Interviewer: How does a nanobody grip a surface where oily methionine, leucine and tryptophan side chains lie among charged groups and exposed backbone? That is the problem posed by this N-acetyltransferase domain-containing protein from Nocardiaceae.

The target sequence is: MSTEVRLNTALERFEIHVDGAIAGYAEYQDTQSERAFVHTEIYPSYEGQGYGRDLLEAALNSTAADKLGALPMCPMVHHFIQTRPEYLVMVPHWARDSLNLPQ

The starting nanobody is: QVKLQESGGGLVQPGESLTLSCAVSVRDYLIITTGWYRQAPGKQREMVASINVNGETKYLDSVKGRFTVSRDNTKNTVKLQMNSLKPEDTAIYYCNALAFSRRDAGDYWGQGTQVTVSS

The two are predicted to dock like this:
């Protein structure tokens, strides 16, 4: 079994591929300073197998490597970040109260 | 571009209800939070109620249980249902949005609508 997360710049999304088939994606829109994650989906047949975690770890690590902050504007990324302090630090302070995140 | 236009204000007696509505027109921006602020004469503008992109709500303590904020994304409107109105609720009510684009982020405001609760 092979798992790969790809950045699709044309569609503005990260994609997770499992044995060559797309299993899910995280769509984003960038500002000058932040990557806003606006929709994230794991297809039903791939749910519950850790692919959501693999996708979001890769997406957020890539975002940090690009020196961008993160705006969790979809439920899956929002929940993921709430439980992981290493990624919560990527959320700019101006957005934390409005997104119901700790200062 | 973010444009906000309030409606539904007016004069009511104590204990009555009003529904405020805000038409939200957005181009090239993403909205994080929409909501309502109010300002009485001689006082600072204060947050009354907000609803964020994930549907989470916040309320000023003095309006909890009486006011309800809701959003209809298909109609691009935000509403404030105000029940059991008191004279202390008298103020200009402003629709607000926290939004960002590729170029900036900030708060956007409507023109305000007057709510007057007779004493």
């Amino acid at each position: 079994m092979s798992t790969e997360v790809r950045l699709n710049t044309a569609l503005e999304r990260f994609e997770i591929h499992v044995d060559g088939a797309i299993a899910g994606y995280a769509e984003y829109q960038d500002t000058q300073s932040e990557r806003a994650f606006v929709h994230t989906e794991i297809y039903p047949s791939y749910e519950g197998q850790g692919y959501g975690r693999d996708l979001l770890e890769a997406a957020l690590n890539s975002t940090a490597a690009d020196k961008l902050g993160a705006l969790p504007m979809c439920p899956m990324v929002h929940h993921f970040i709430q439980t992981r302090p290493e990624y919560l630090v990527m959320v700019p302070h101006w957005a934390r109260d409005s997104l119901n995140l700790p200062q | 571009q973010v444009k906000l236009q309030e409606s539904g204000g007016g004069l009511v007696q104590p204990g009555e209800s009003l529904t405020l509505s805000c038409a939200v027109s957005v181009r090239d921006y993403l909205i994080i939070t929409t909501g309502w602020y109010r300002q009485a004469p001689g006082k600072q503008r204060e947050m009354v109620a907000s609803i964020n992109v994930n549907g989470e709500t916040k309320y000023l303590d003095s309006v909890k249980g009486r006011f309800t904020v809701s959003r209809d994304n298909t109609k691009n409107t935000v509403k404030l249902q105000m029940n059991s109105l008191k004279p202390e609720d008298t103020a200009i009510y402003y629709c607000n949005a926290l939004a960002f684009s590729r170029r900036d982020a900030g708060d956007y405001w409507g023109q305000g609508t007057q709510v007057t609760v007779s004493s």

Designer: It has to cover the nonpolar patches while finding partners for any polar groups it buries. All structures and outcomes here are computed, and none has been tested by experiment. Numbering runs sequentially along each chain, rather than by an antibody scheme.

Interviewer: Take T33S, in the binder's CDR1. The threonine hydrogen-bonds to the backbone of target S98. What happens without its methyl group?

Designer: Predicted affinity rises, and the substitution is carried forward. The serine only grazes target S98 in this model, so the contacts don't explain the gain.

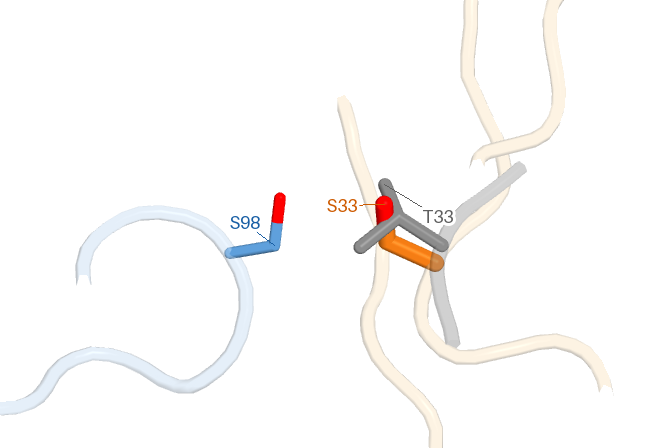
T33S beside target S98, with the old side chain in gray, the new one in orange and the target in blue. Only one of the repeated predictions is pictured each time, with dashes for its possible hydrogen bonds; the description keeps to bonds found in a majority of the models.

Interviewer: Also in CDR1, L30 rests against target Q29 and M73. How does L30W compare with the best design so far?

Designer: It is expected to be a stronger binder, so W30 stays. The tryptophan keeps Q29 and trades M73 for V38, on a target strand. Elsewhere, binder R102 gains a backbone-to-backbone hydrogen bond with target Q32, while binder F100 loses touch with target W94. The broad ring probably covers the strand surface better than leucine does.

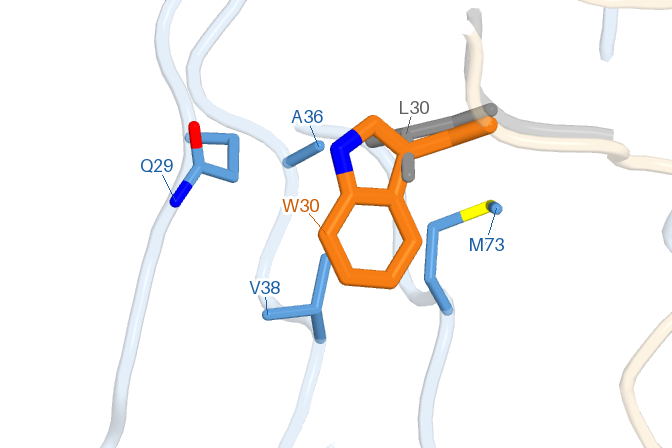
L30W with target Q29, A36, V38 and M73.

Interviewer: In CDR3, L98 lies against target W94. What does L98Q do?

Designer: Predicted affinity falls sharply, and leucine is retained. The glutamine finds no stable contact with the target, and the backbone bond between binder R102 and target Q32 disappears. A polar amide is presumably a poor replacement for hydrocarbon beside the tryptophan ring.

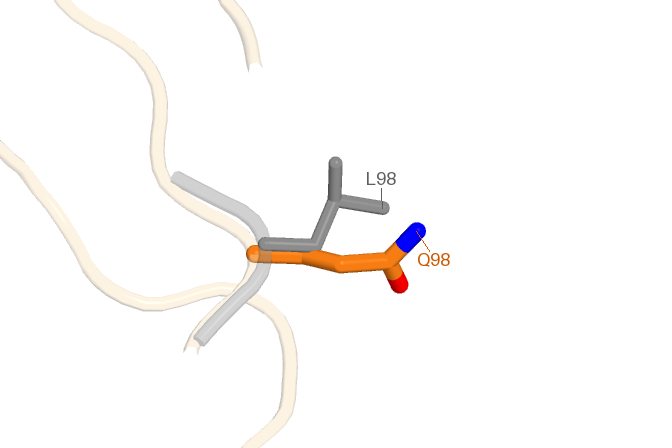
L98Q, with the old binder laid onto the new pose and no target residue near enough to draw.

Interviewer: I32, in CDR1, nestles among target M73, W94 and L99. Does its isomer behave differently in I32L?

Designer: That design comes out behind in the prediction, so I32 remains. Leucine reaches the same residues and target A95 as well, which shows that touching more need not mean fitting better. Isoleucine branches at the beta carbon, next to the backbone, and that shape may suit this hydrophobic cluster.

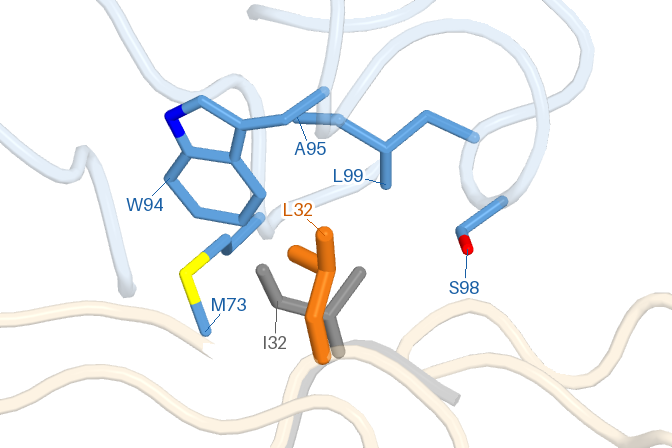
I32L among target M73, W94, A95, S98 and L99.

Interviewer: E56, in CDR2, leans on target N100 and hydrogen-bonds to it. What about E56L?

Designer: Predicted affinity is about the same, and the substitution is not adopted. Leucine still meets N100, without the hydrogen bond. Binder N54 gains a bond to the backbone of target C74, while binder R102 loses its backbone bond to target Q32. Either these changes offset each other or the glutamate's bond is worth little.

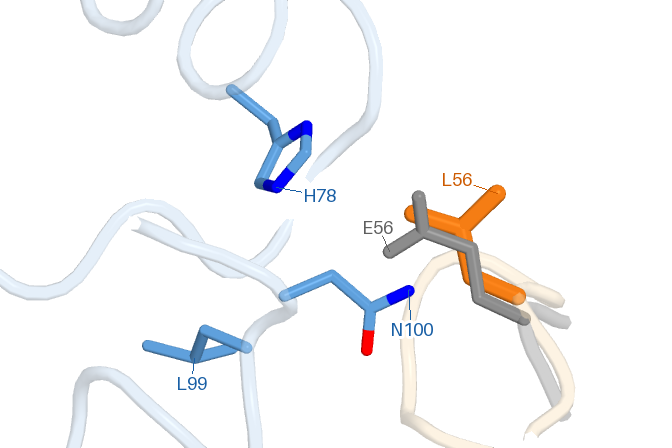
E56L near target H78, L99 and N100.

Interviewer: N52, also in CDR2, makes a hydrogen bond to the backbone of target S98. How does N52L fare?

Designer: It is strongly disfavored by the calculation and is set aside. The complex cannot be modelled with confidence, so there are no new contacts to trust. Leucine is close to asparagine in size but has no hydrogen-bonding side chain, and it may leave that stretch of target backbone without a partner.

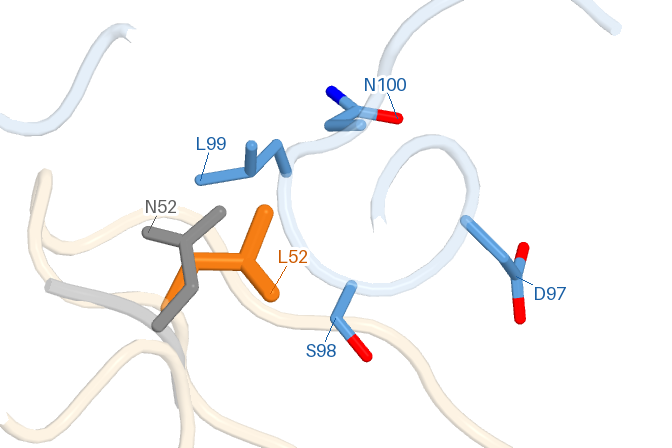
N52L with target D97, S98, L99 and N100.

Interviewer: Binder N54, in the same loop, sits against target H78. What follows from adding a charge with N54D?

Designer: The design is expected to be a much weaker binder, and it is dropped. Aspartate keeps the contact and even hydrogen-bonds to H78, although the backbone bond from binder R102 to target Q32 is lost. Stripping water from a carboxylate is costly, and that may outweigh the new bond.

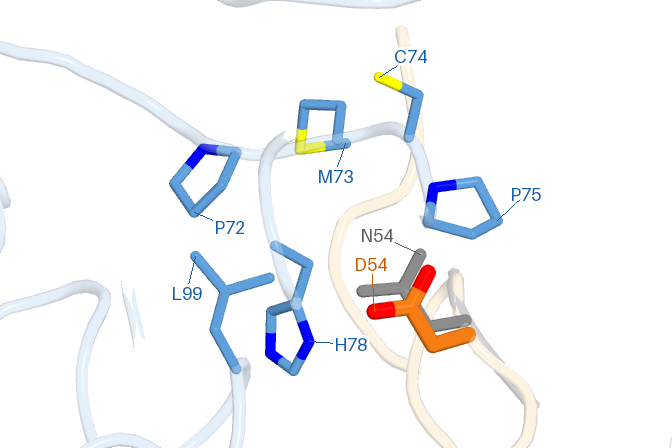
N54D beside target P72, M73, C74, P75, H78 and L99.

Interviewer: Back at I32, with its target neighbors M73, W94 and L99, what does the shorter side chain of I32V do?

Designer: The prediction hardly moves, so isoleucine stays. Valine holds the same neighbors, and binder F100 regains contact with target W94. Valine is also beta-branched, so alongside the leucine result this suggests that branching matters more here than one extra carbon.

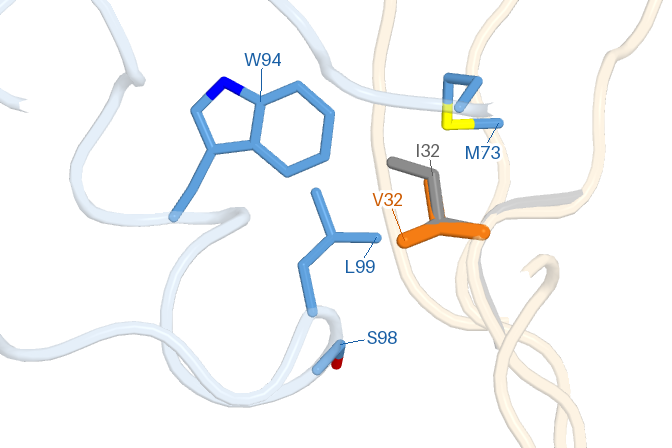
I32V with target M73, W94, S98 and L99.

Interviewer: N54F puts an aromatic ring where the binder's asparagine meets target H78. What is the result?

Designer: This is expected to enhance affinity, and it joins S33 and W30 in the best design so far. The phenylalanine spreads across target M73, C74, P75 and H78. That patch appears to reward nonpolar cover, which would also account for the poor showing of aspartate.

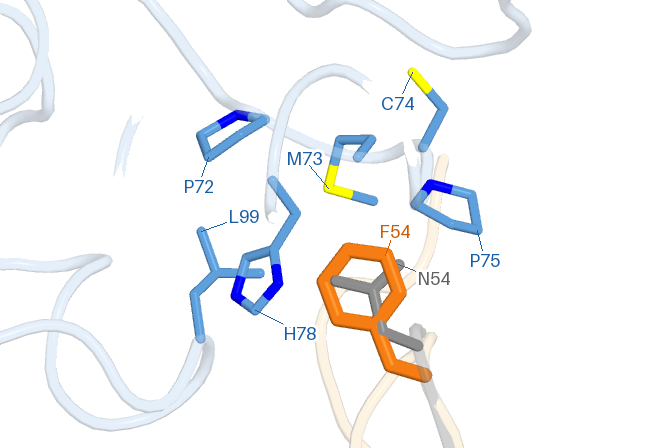
N54F with target P72, M73, C74, P75, H78 and L99.

Interviewer: R103, in CDR3, just brushes target Q32. Does R103S change anything?

Designer: The two designs come out level in the prediction, and arginine is kept. Serine is just as marginal a neighbor of Q32. Neither the length nor the charge seems to matter at this fringe of the interface.

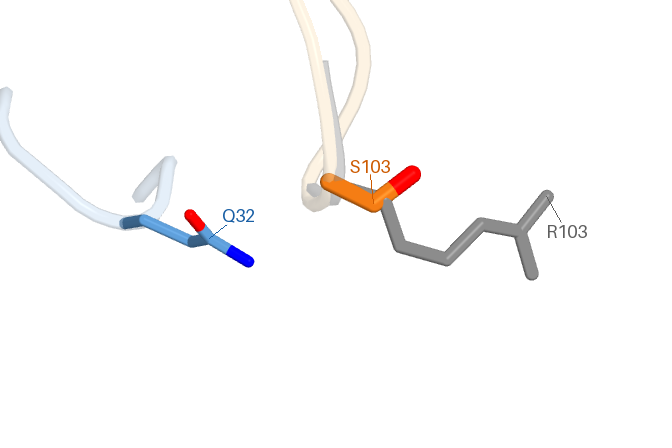
R103S near target Q32.

Interviewer: Further along CDR3, A105 touches target W94 with its methyl group. And A105G?

Designer: Predicted affinity is essentially unchanged, so alanine remains. Glycine makes no lasting contact with the target. The methyl probably contributes little, perhaps because binder I32 and L98 also cover W94.

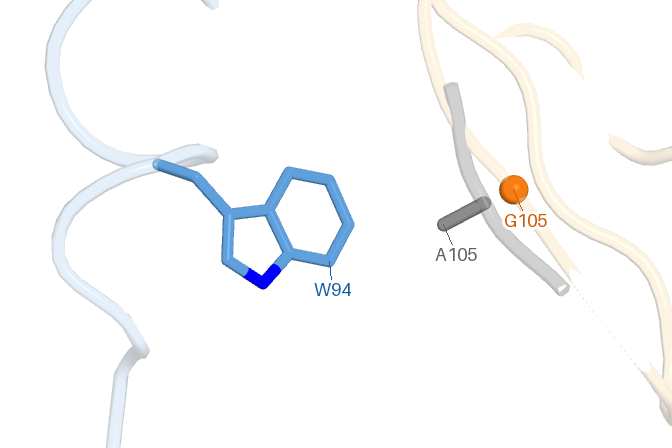
A105G beside target W94.

Interviewer: L98V shortens the binder leucine that lies against target W94. How does that compare?

Designer: The calculation has no clear preference, and L98 stays. Valine keeps the W94 contact and also touches target S98. Set against glutamine, this suggests that nonpolar character counts for more here than exact shape.

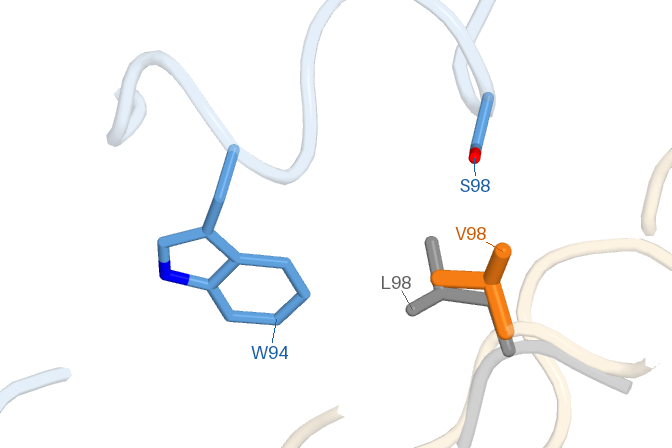
L98V with target W94 and S98.

Interviewer: In the best design so far, binder E56 rests on target N100 without a hydrogen bond. What does E56I do?

Designer: It is predicted to bind about as well and is not carried forward. Isoleucine rests on N100 too. With glutamate, leucine and isoleucine all tolerated, the position seems to have no particular need for charge.

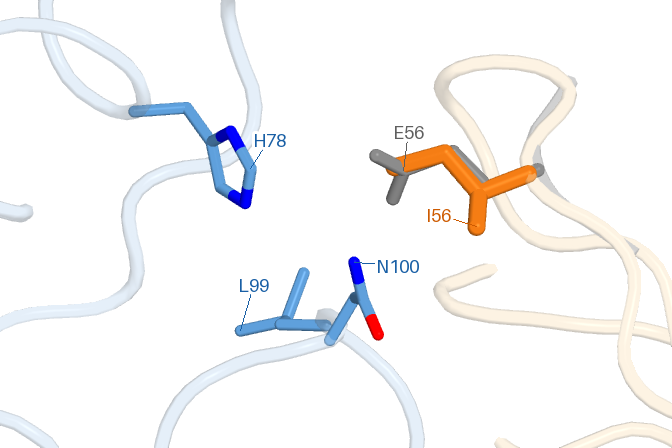
E56I near target H78, L99 and N100.

Interviewer: L98S places a small hydroxyl side chain where the binder's leucine meets target W94. What is the outcome?

Designer: It is expected to reduce affinity, so leucine is kept. The new serine gives up W94 and hydrogen-bonds to the target's own S98. Binder S33 also settles against target S98, and binder K58 against target N100. These gains apparently fail to repay the lost hydrophobic contact, which both polar replacements give up and valine preserves.

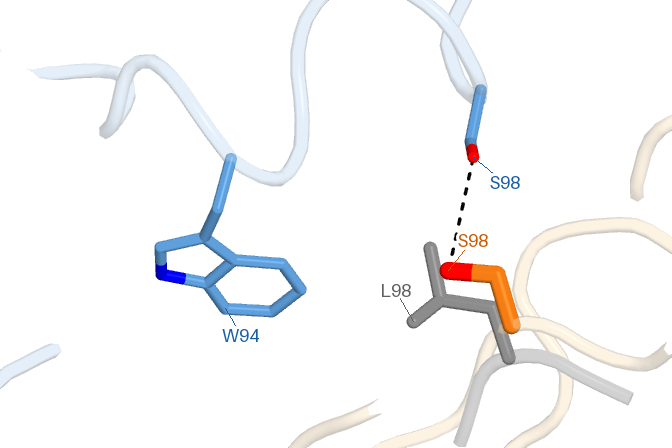
L98S in the binder, beside target W94 and S98.

Interviewer: I31, in CDR1, has only a glancing contact with target M73. What about the larger ring of I31F?

Designer: Expected affinity stays roughly where it was, and I31 is retained. Phenylalanine engages M73 no more than isoleucine does, though binder K58 picks up a hydrogen bond to target N100. Extra bulk probably achieves little when it scarcely reaches the target.

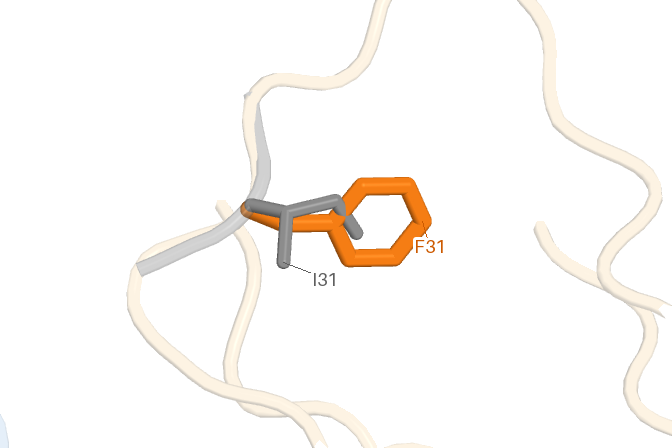
I31F, with no target residue close enough to be drawn.

Interviewer: N52T swaps the binder amide that bonds to the backbone of target S98 for a shorter polar group. How does it do?

Designer: It comes out far behind in the prediction, and N52 stays. Threonine lies against target L99 and the backbone bond is gone, while binder S33 comes up against target S98. Taken with the leucine result, this implies that the site needs asparagine's reach and hydrogen-bonding geometry, and that polarity alone is insufficient.

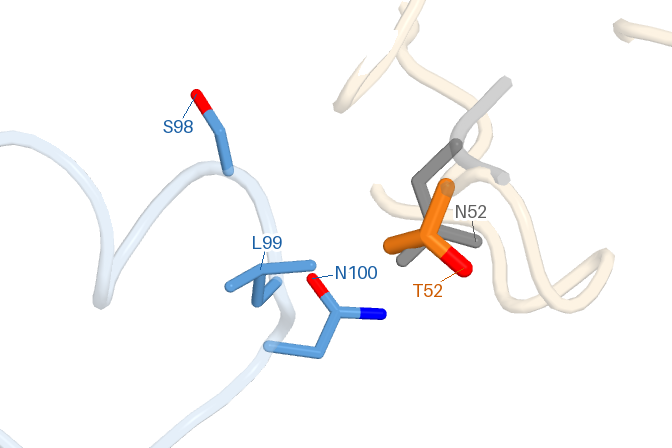
N52T with target S98, L99 and N100.

Interviewer: Binder S33 hydrogen-bonds to target S98 in the best design so far. What happens with S33K?

Designer: Predicted affinity holds about steady, and serine is kept. Lysine also bonds to S98 and lays its chain against it. Since a long side chain is tolerated, small size is unlikely to explain serine's advantage over threonine. Losing the beta branch might, though that is conjecture.

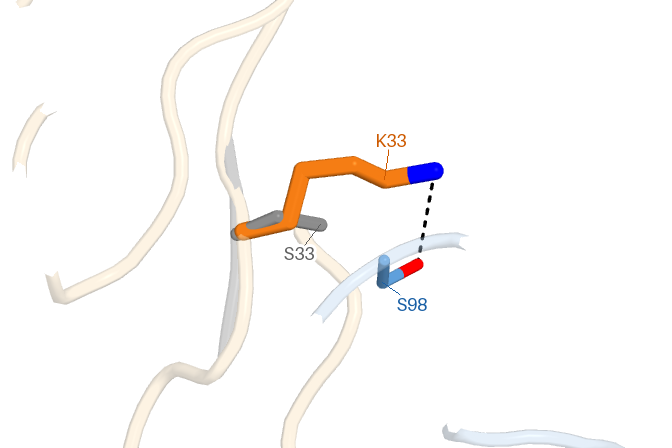
S33K beside target S98.

Interviewer: Which design is best overall?

Designer: The one carrying L30W+T33S+N54F. It is expected to be a much stronger binder than the starting nanobody, and its interface is modelled with confidence.

Its sequence is: QVKLQESGGGLVQPGESLTLSCAVSVRDYWIISTGWYRQAPGKQREMVASINVFGETKYLDSVKGRFTVSRDNTKNTVKLQMNSLKPEDTAIYYCNALAFSRRDAGDYWGQGTQVTVSS

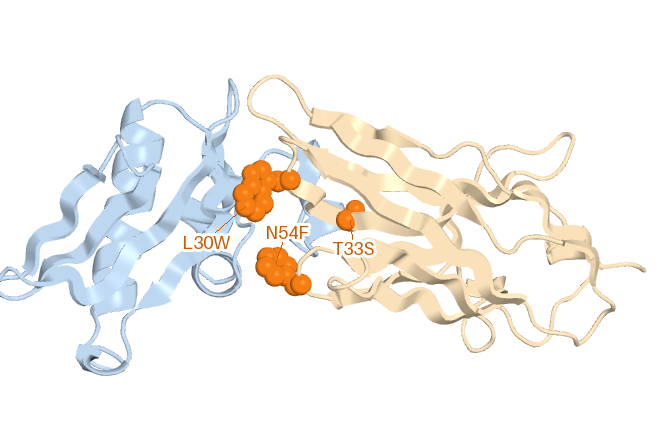
The whole final complex, with the target in pale blue, the binder in pale orange and the side chains that differ from the start as orange spheres.

Interviewer: What does this target want from a binder?

Designer: The predictions favor broad nonpolar cover around a well-placed hydrogen bond. On the binder, that means aromatic rings at 30, against target Q29 and V38, and at 54, across target M73 through P75 and H78. Position 32 prefers a beta-branched hydrophobe among target M73, W94 and L99, and position 98 wants leucine or valine against target W94. Binder N52 should keep its bond to the backbone of target S98, and at 33 serine is preferred to threonine, with lysine equally acceptable.

In the model, binder V53 and F100 add further cover for target M73, while binder K58 and R102 form salt bridges with target D97 and E12, respectively. No substitution tests those residues. Binder positions 31, 56, 103 and 105 tolerate the changes tried. The predictions argue against polar side chains at binder 98, aspartate at 54, leucine at 32, and leucine or threonine at 52, even when a replacement brings a new contact or hydrogen bond.